# Fitting a nanobody to a helix-turn-helix DNA binding domain protein

A site that mixes hydrocarbon side chains with polar groups poses a double problem: a binder must cover the former while replacing the water it strips from the latter. The site on this helix-turn-helix DNA binding domain protein presented isoleucines and valines alongside aspartates and exposed backbone. All structures and binding effects described here were computed, not measured.

Target sequence: MSLMTTDQRVAANVRAELARRRINRQALARAMGIGPMAISRRMSGQVSFSIAELYRVAEILKVDISALIAIDQAVAS

Starting nanobody: QVQLQESGGGLVQAGGSLRLSCAASGSTFSIFLYGWYRQAPGKEREFVAAISLGGRTKYRDSVKGRFTISRDNAKNTVYLQMNSLKPEDTAVYYCAAVEYSGGRLYRYWGQGTQVTVSS

The predicted pose of the binder on its target:
């Protein structure tokens, strides 16, 4: 059983998509218009991304929102 | 709160087709995924198909190639086109919406529509 919260899993998915594209978190922060501390807190899962922020991430990374909030996670219940 | 209303169920002969509709109303801002589930008598509810707002889809293996989920953004309506229906597809079909808000997932359900496939 996973002990990670939903927002921790979302943050992990964002980190994974950045790693696949070799995009650092500061480049993402600049594209989103947020500061270094704000991106760092979201990437750690200590502050949740909002849905609007996740759509912005998806747009920047050119992925579907379901890459960040996994369909399997969403449909499992 | 989002409200979901299914329609389009009914009785159909094996090999036939039905198109289910799910109208979403209310607050849909945080919804990122819509889907269809089904439940036959005496069985657990099971996943059938899902579609993200970006159009990415996922299907239960047993319905791939026969069922197609789609969405009309302008009408806030999700469809399930069911072709080549089999008696084992008989179930109550539920529309679902998944919201991501405050770091948590929330699921909303319609009341269901009966699909009966006779042999």

Residues are numbered sequentially along each chain, not by an antibody scheme. In the starting model, binder Phe32 and Leu33, in the CDR1 loop, together covered target Ile65, Ile69, Ile71 and Ala74. In CDR2, binder Ser52 hydrogen-bonded to target Asp64, and binder Lys58 formed a salt bridge with target Asp72. Tyr100 of CDR3 lay against target Thr6, Val10, Ile51, Leu54 and Ile69.

Each mutant was compared with the template, the best design up to that point, from which it was made.

## Phe32→Trp and Leu53→Ile

Placed in the starting nanobody, Phe32→Trp and Leu53→Ile seemed favorable to predicted binding. The larger indole kept the phenylalanine's contacts and also reached target Ser66 and Ile71. Binder Ile53 settled against target Tyr55, which leucine had only grazed. Binder Phe29 gained contact with target Ala52, and the backbone of binder Ile31 hydrogen-bonded to target Tyr55. Fuller coverage probably helped, though neither mutation was tested alone. This mutant became the template.

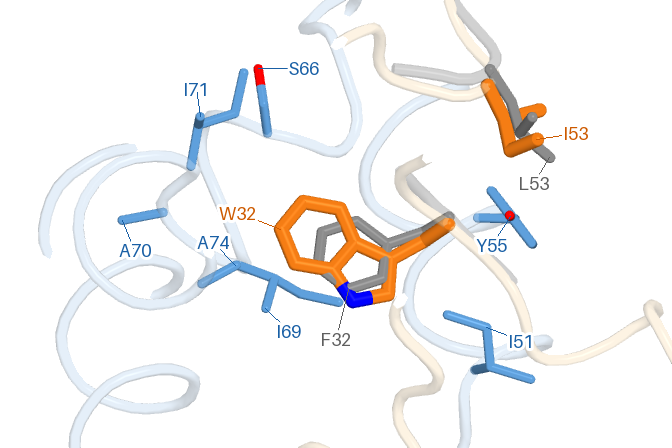
Phe32→Trp and Leu53→Ile, with old side chains in gray, new ones in orange, and target residues including Tyr55, Ser66 and Ile71 in blue. Here and below, any dashes link polar atoms that lie close in one sampled model; the text goes by what most predictions agree on, which may be fewer bonds.

## Trp32→Met, Tyr100→Arg and Arg104→Gln

For Trp32→Met, Tyr100→Arg and Arg104→Gln, the computed call was far worse. No reliable complex emerged. Binder Arg104 had only skimmed target Thr6, so likelier causes were the loss of both aromatic side chains and the introduction of a charge near target Val10 and Ile51.

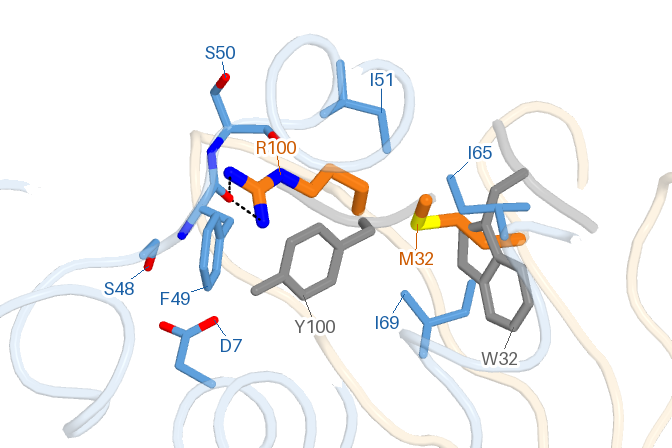
Tyr100→Arg and Trp32→Met with target Asp7, Ile51, Ile65 and Ile69.

## Ala50→Val and Gly103→Ala

Where Ala50→Val and Gly103→Ala were made, predicted affinity fell steeply. Valine met target Ile71 and Val75 more fully, but binder Tyr37 lost its hydrogen bond to the latter's backbone. The backbone hydrogen bond from binder position 103 moved from target Asp7 to Thr6. Binder Tyr100 gained a bond to the backbone of target Phe49, while binder Phe29 left target Ile51 and Ala52. Added bulk may have bought local contact at the expense of the wider fit.

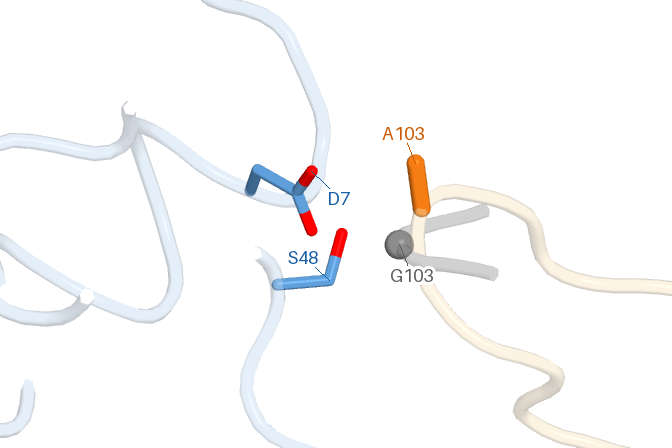
Gly103→Ala beside target Asp7 and Ser48.

## Phe29→Tyr and Ile31→Val

Set against the template, the Phe29→Tyr, Ile31→Val mutant came out ahead in modelled affinity. Tyrosine stayed against target Ile51, gave up target Ala52 and bonded through its backbone to target Tyr55. Valine retained its predecessor's backbone bond to that same residue. The added hydrogen bond may explain the gain, and both mutations entered the template.

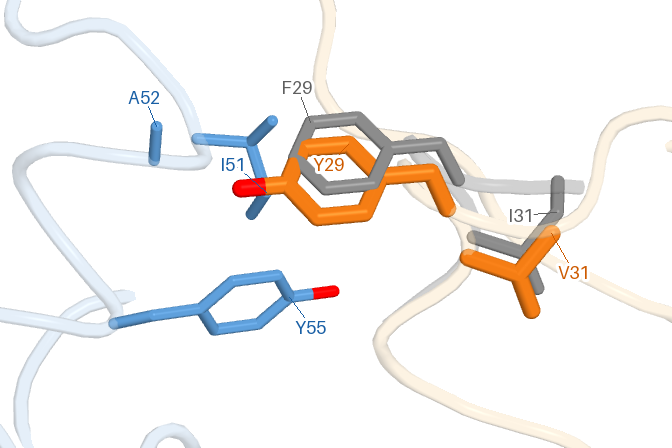
Phe29→Tyr and Ile31→Val with target Ile51, Ala52 and Tyr55.

## Ala50→Val, Tyr100→Trp and Leu105→His

In this template, Ala50→Val, Tyr100→Trp and Leu105→His appeared highly unfavorable to predicted binding. The mutant could not be placed with confidence. Tryptophan may have been too large for the tyrosine's site, or histidine too polar to replace leucine against target Thr6, Gln73 and Ala74. Crowding by valine was also possible.

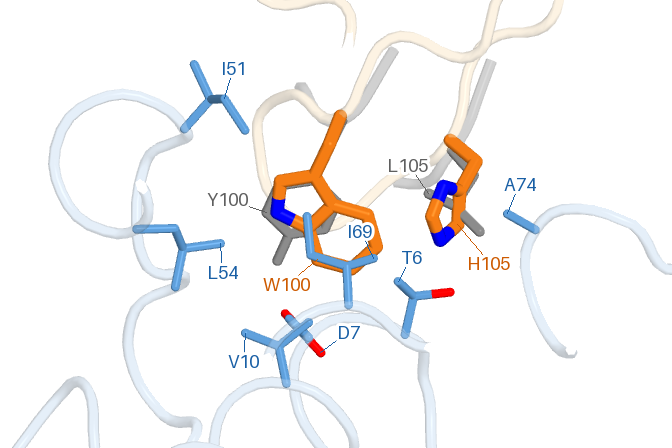
Tyr100→Trp and Leu105→His, overlaid on the template's pose, near target Thr6, Val10 and Ala74.

## Gly54→Asn and Arg107→Thr

The prediction for Gly54→Asn with Arg107→Thr was far worse. The bound arrangement became uncertain. Threonine was probably too short to reproduce arginine's hydrogen bond to the backbone of target Ala74. Near target Asp64, CDR2 may also have needed the backbone angles that glycine allows.

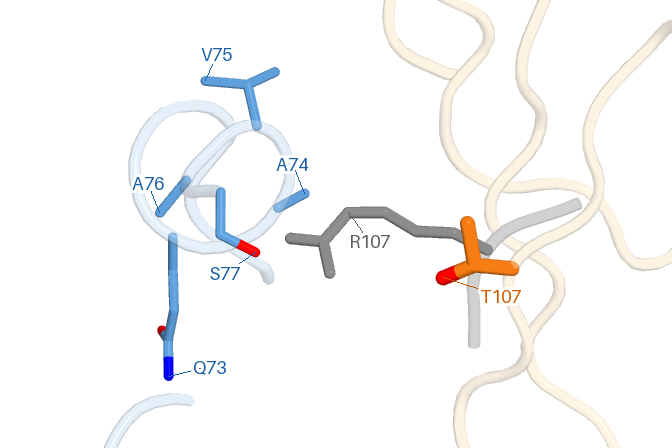
Arg107→Thr, overlaid on the template's pose, beside target Gln73 through Ser77.

## Leu33→Pro and Arg56→Gln

With Leu33→Pro and Arg56→Gln in place, expected affinity dropped sharply. These positions lost their respective contacts with target Ile71 and Asp64, and the nanobody shifted. Binder Trp32 exchanged target Ser66 for Ile51, and binder Val31 lost its bond to target Tyr55. Proline, which restricts the backbone and lacks an amide hydrogen, may have distorted CDR1.

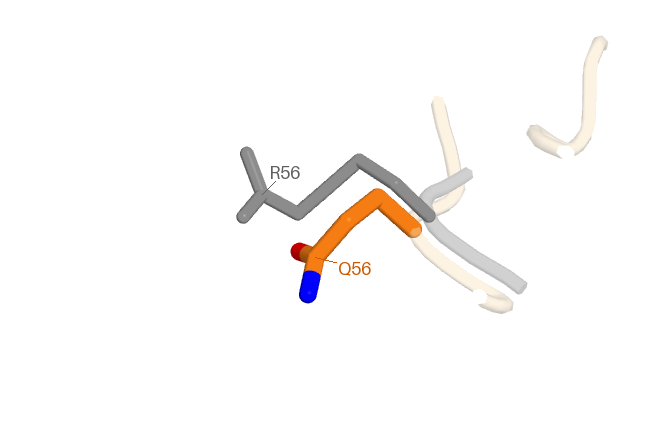
Arg56→Gln, with the template laid onto the mutant's pose and no target residue near enough to draw.

## Ser52→Trp and Tyr100→Met

The computed affinity of the Ser52→Trp, Tyr100→Met mutant came out far behind the template's. No dependable structure showed why. Tryptophan plausibly crowded the space where serine had bonded to target Asp64, while flexible methionine offered no flat ring to target Val10, Ile51 and Leu54.

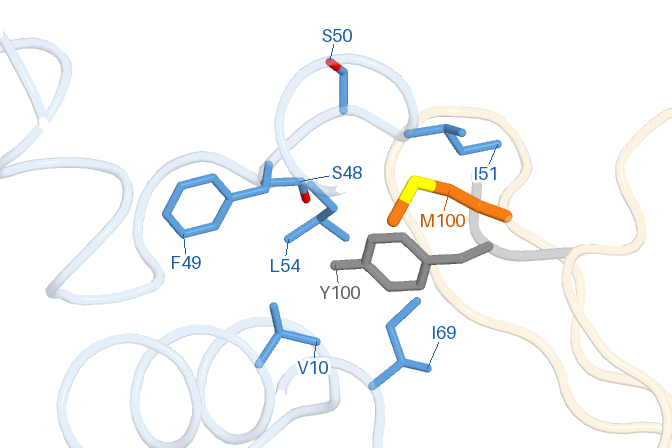
Tyr100→Met among target Val10, Ile51, Leu54 and Ile69.

## Tyr29→Ser and Trp32→Phe

Tyr29→Ser and Trp32→Phe seemed unfavorable to modelled binding. Serine only brushed target Ile51 and Tyr55, and phenylalanine no longer reached target Ser66 or Ile71. Both smaller side chains presumably left nonpolar surface uncovered.

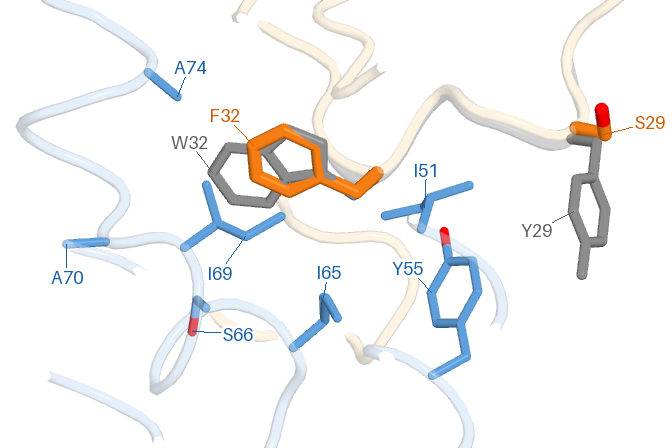
Trp32→Phe and Tyr29→Ser with target Ile51, Tyr55, Ser66 and Ile69.

## Arg56→His and Lys58→His

For Arg56→His with Lys58→His, the predicted verdict was far worse. The model settled on no convincing complex. Arginine had rested against target Asp64, and lysine had touched target Ile71 while pairing with target Asp72. Histidine, shorter and mostly uncharged at neutral pH, probably could not sustain that salt bridge.

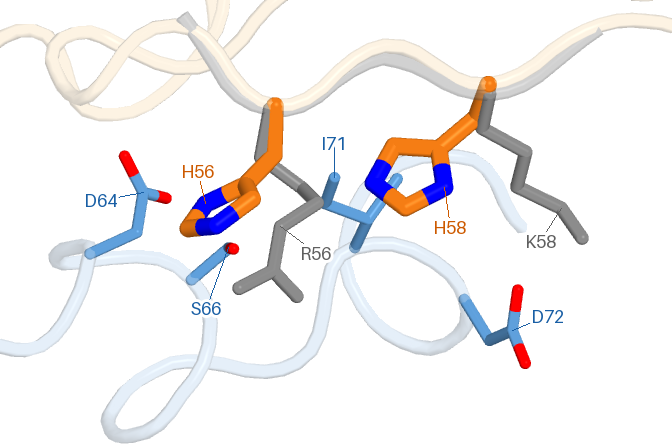
Lys58→His and Arg56→His, overlaid on the template's pose, near target Asp64, Ile71 and Asp72.

## Leu33→Ser and Tyr100→Val

Where Leu33→Ser and Tyr100→Val were introduced, computed affinity plunged. The binding geometry was left in doubt. Small, polar serine was likely a poor partner for target Ile71, and valine probably could not span the surface that tyrosine had covered.

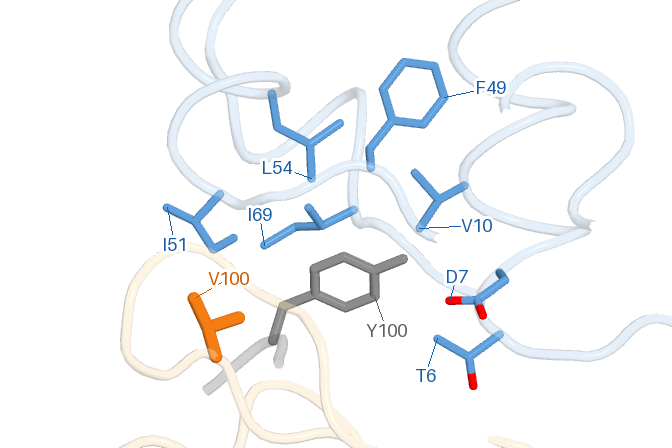
Tyr100→Val with target Thr6, Val10, Ile51, Leu54 and Ile69.

## Leu33→Trp and Arg56→Asp

Against the template, the Leu33→Trp, Arg56→Asp mutant came out far behind in predicted affinity. Its placement was unreliable. The indole may have overfilled the space beside target Ile71, and the new carboxylate may have repelled target Asp64.

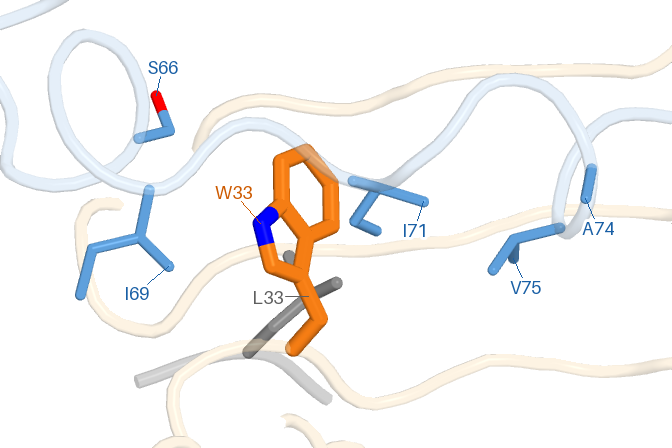
Leu33→Trp near target Ile69, Ile71, Ala74 and Val75.

## Tyr29→Leu, Ser30→Gly and Trp32→Phe

Together, Tyr29→Leu, Ser30→Gly and Trp32→Phe appeared unfavorable to computed binding. Leucine found no lasting contact, glycine remained peripheral, and phenylalanine missed target Ile71 and Ala74. Although binder Tyr100 gained contact with target Phe49, binder Val31 lost its hydrogen bond and binder Lys58 its salt bridge. Trimming CDR1 seemingly loosened the interface beyond that loop.

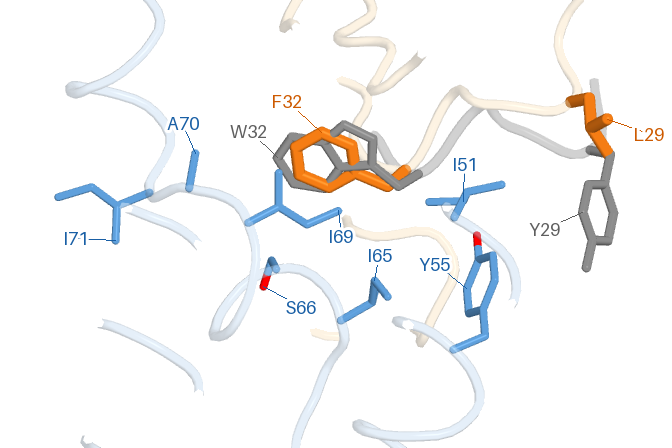
Trp32→Phe and Tyr29→Leu with target Ile51, Tyr55, Ile69 and Ile71.

## Ser30→Ile, Leu33→Gln and Ala50→Leu

The modelled call on Ser30→Ile, Leu33→Gln and Ala50→Leu was far worse. No trustworthy complex was obtained. Glutamine would have brought a polar amide to target Ile71, and leucine may have crowded target Ile71 and Val75. The part played by isoleucine at the interface edge was unclear.

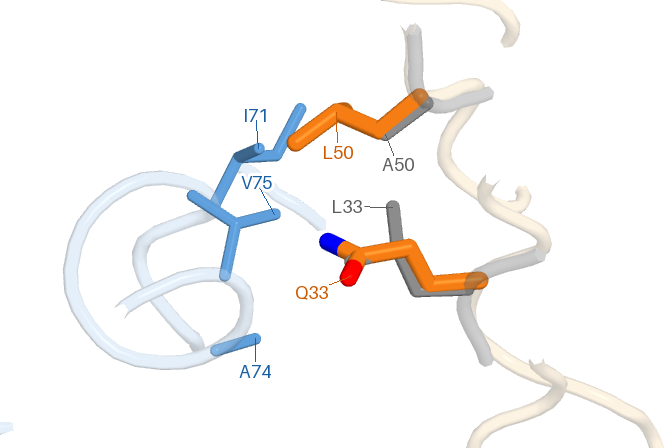
Leu33→Gln and Ala50→Leu, overlaid on the template's pose, with target Ile71, Ala74 and Val75.

## Tyr29→Leu, Trp32→Phe and Tyr34→Met

Once Tyr29→Leu, Trp32→Phe and Tyr34→Met were made, expected affinity fell a long way. The mutant had no well-defined position on the target. The first two mutations had already accompanied a milder decline. Binder Tyr34 had made no persistent target contact, so any further cost from replacing it may have involved support for the loop.

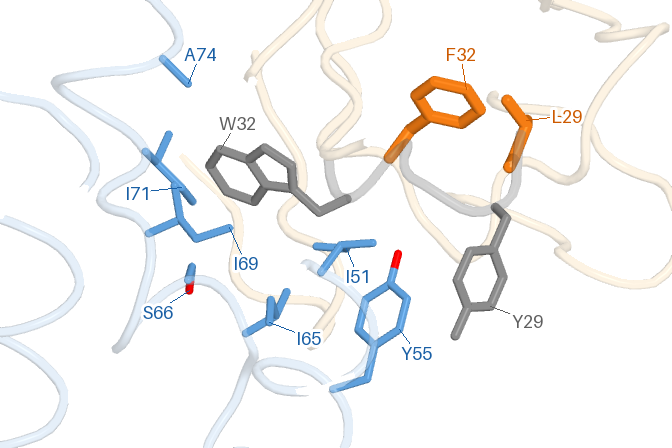
Trp32→Phe and Tyr29→Leu, overlaid on the template's pose, near target Ile51, Tyr55 and Ile71.

## Gly54→Lys and Arg107→His

The predicted affinity of the Gly54→Lys, Arg107→His mutant trailed the template's by a wide margin. The complex was poorly defined. Any attraction between lysine and target Asp64 was apparently insufficient. As with the earlier mutations at these positions, the loss of glycine's flexibility or of arginine's reach to target Ala74 could have been responsible.

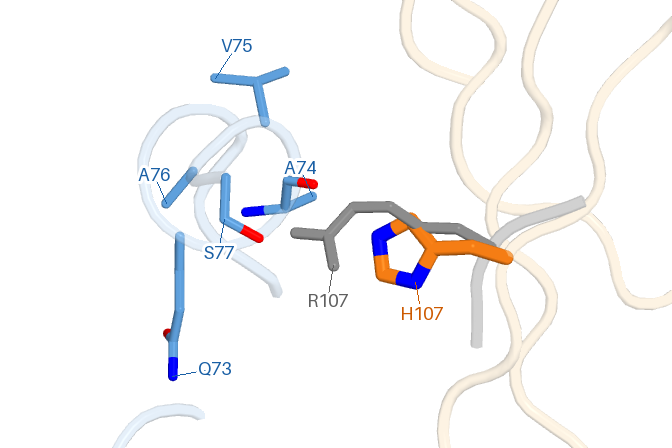
Arg107→His, overlaid on the template's pose, beside target Gln73 through Ser77.

## Tyr29→Phe and Gly103→Ser

Placed in the template, Tyr29→Phe and Gly103→Ser seemed strongly unfavorable to predicted binding. No credible binding mode was found. Phenylalanine had been accommodated at position 29 before, so suspicion fell on serine, which added a side chain where glycine had lightly touched target Thr6, Asp7 and Ser48.

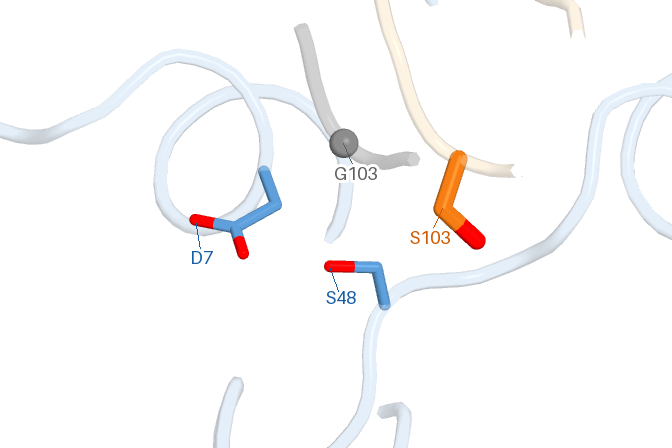
Gly103→Ser, overlaid on the template's pose, with target Asp7 and Ser48.

## Tyr29→Phe, Ser30→Gly and Arg56→Val

For Tyr29→Phe, Ser30→Gly and Arg56→Val, the computed call was better. Phenylalanine lay against target Ile51, Ala52 and Tyr55 while keeping the backbone bond to the last. Glycine made little contact but may have let the neighboring ring settle. Valine still met target Asp64, suggesting that a positive charge was dispensable there. All three mutations entered the template, and the presence of Tyr29→Phe strengthened the case against Gly103→Ser.

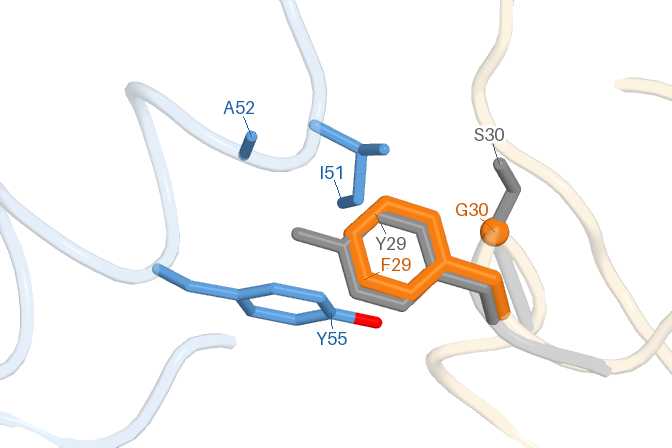
Tyr29→Phe and Ser30→Gly with target Ile51, Ala52 and Tyr55.

## Gly30→Trp and Gly55→Ile

Where Gly30→Trp and Gly55→Ile were made, modelled affinity slipped. Tryptophan gained contact with target Ile51, but binder Phe29 lost target Ala52 and Tyr55, including the hydrogen bond. Isoleucine, like glycine before it, only grazed target Asp64. The new indole may have displaced its better-placed neighbor, and the template was retained.

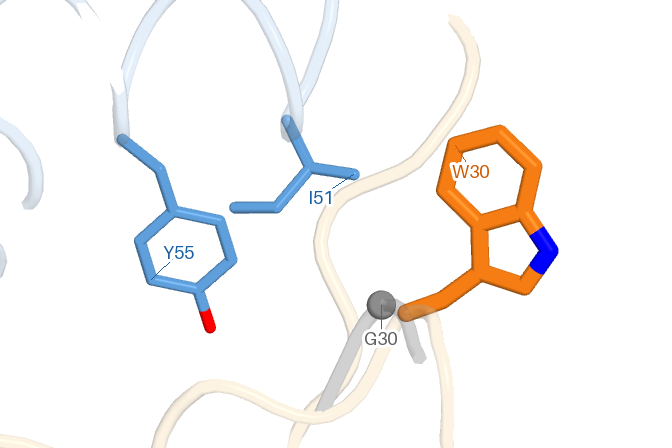
Gly30→Trp beside target Ile51 and Tyr55.

## Ser30→Gly, Ile31→Val, Phe32→Trp, Leu53→Ile and Arg56→Val

The best design overall carried these five mutations, position 29 having returned to phenylalanine. It was predicted to bind far better than the starting nanobody, and its interface was modelled with confidence.

Final sequence: QVQLQESGGGLVQAGGSLRLSCAASGSTFGVWLYGWYRQAPGKEREFVAAISIGGVTKYRDSVKGRFTISRDNAKNTVYLQMNSLKPEDTAVYYCAAVEYSGGRLYRYWGQGTQVTVSS

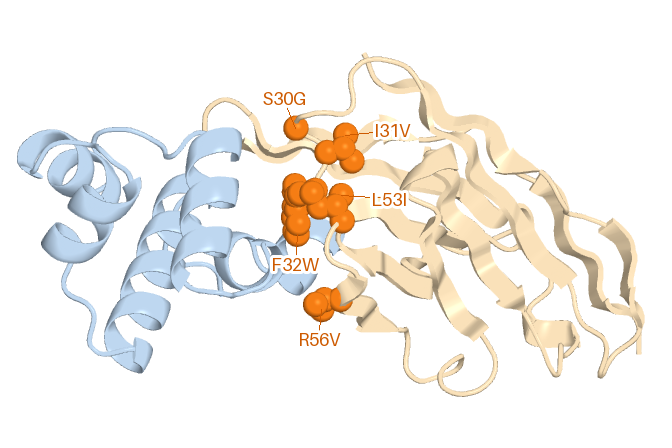
The whole final complex, with the target in pale blue, the binder in pale orange and side chains that differ from the start as orange spheres.

Because mutations were always made in groups, preferences at single positions remained inferences. The predictions favored aromatic cover for the target's nonpolar surface: binder Phe29 over target Ile51, Ala52 and Tyr55, binder Trp32 across target Ile65, Ile69 and Ile71, and binder Tyr100 against target Val10, Ile51 and Leu54. Aliphatic binder residues filled in around them, notably Leu33 on target Ile71 and Ile53 on target Tyr55.

They also favored keeping partners for the target's polar groups: binder Ser52 for target Asp64, binder Lys58 for target Asp72, and binder Tyr37 and Arg107 for the backbone of target Val75 and Ala74, respectively.

The predictions disfavored mutants that shrank binder Trp32, replaced binder Leu33 or Tyr100, or enlarged binder Ala50, Gly54 or Gly103. Extra bulk accompanied a predicted gain where it extended an existing fit and left the surrounding contacts in place.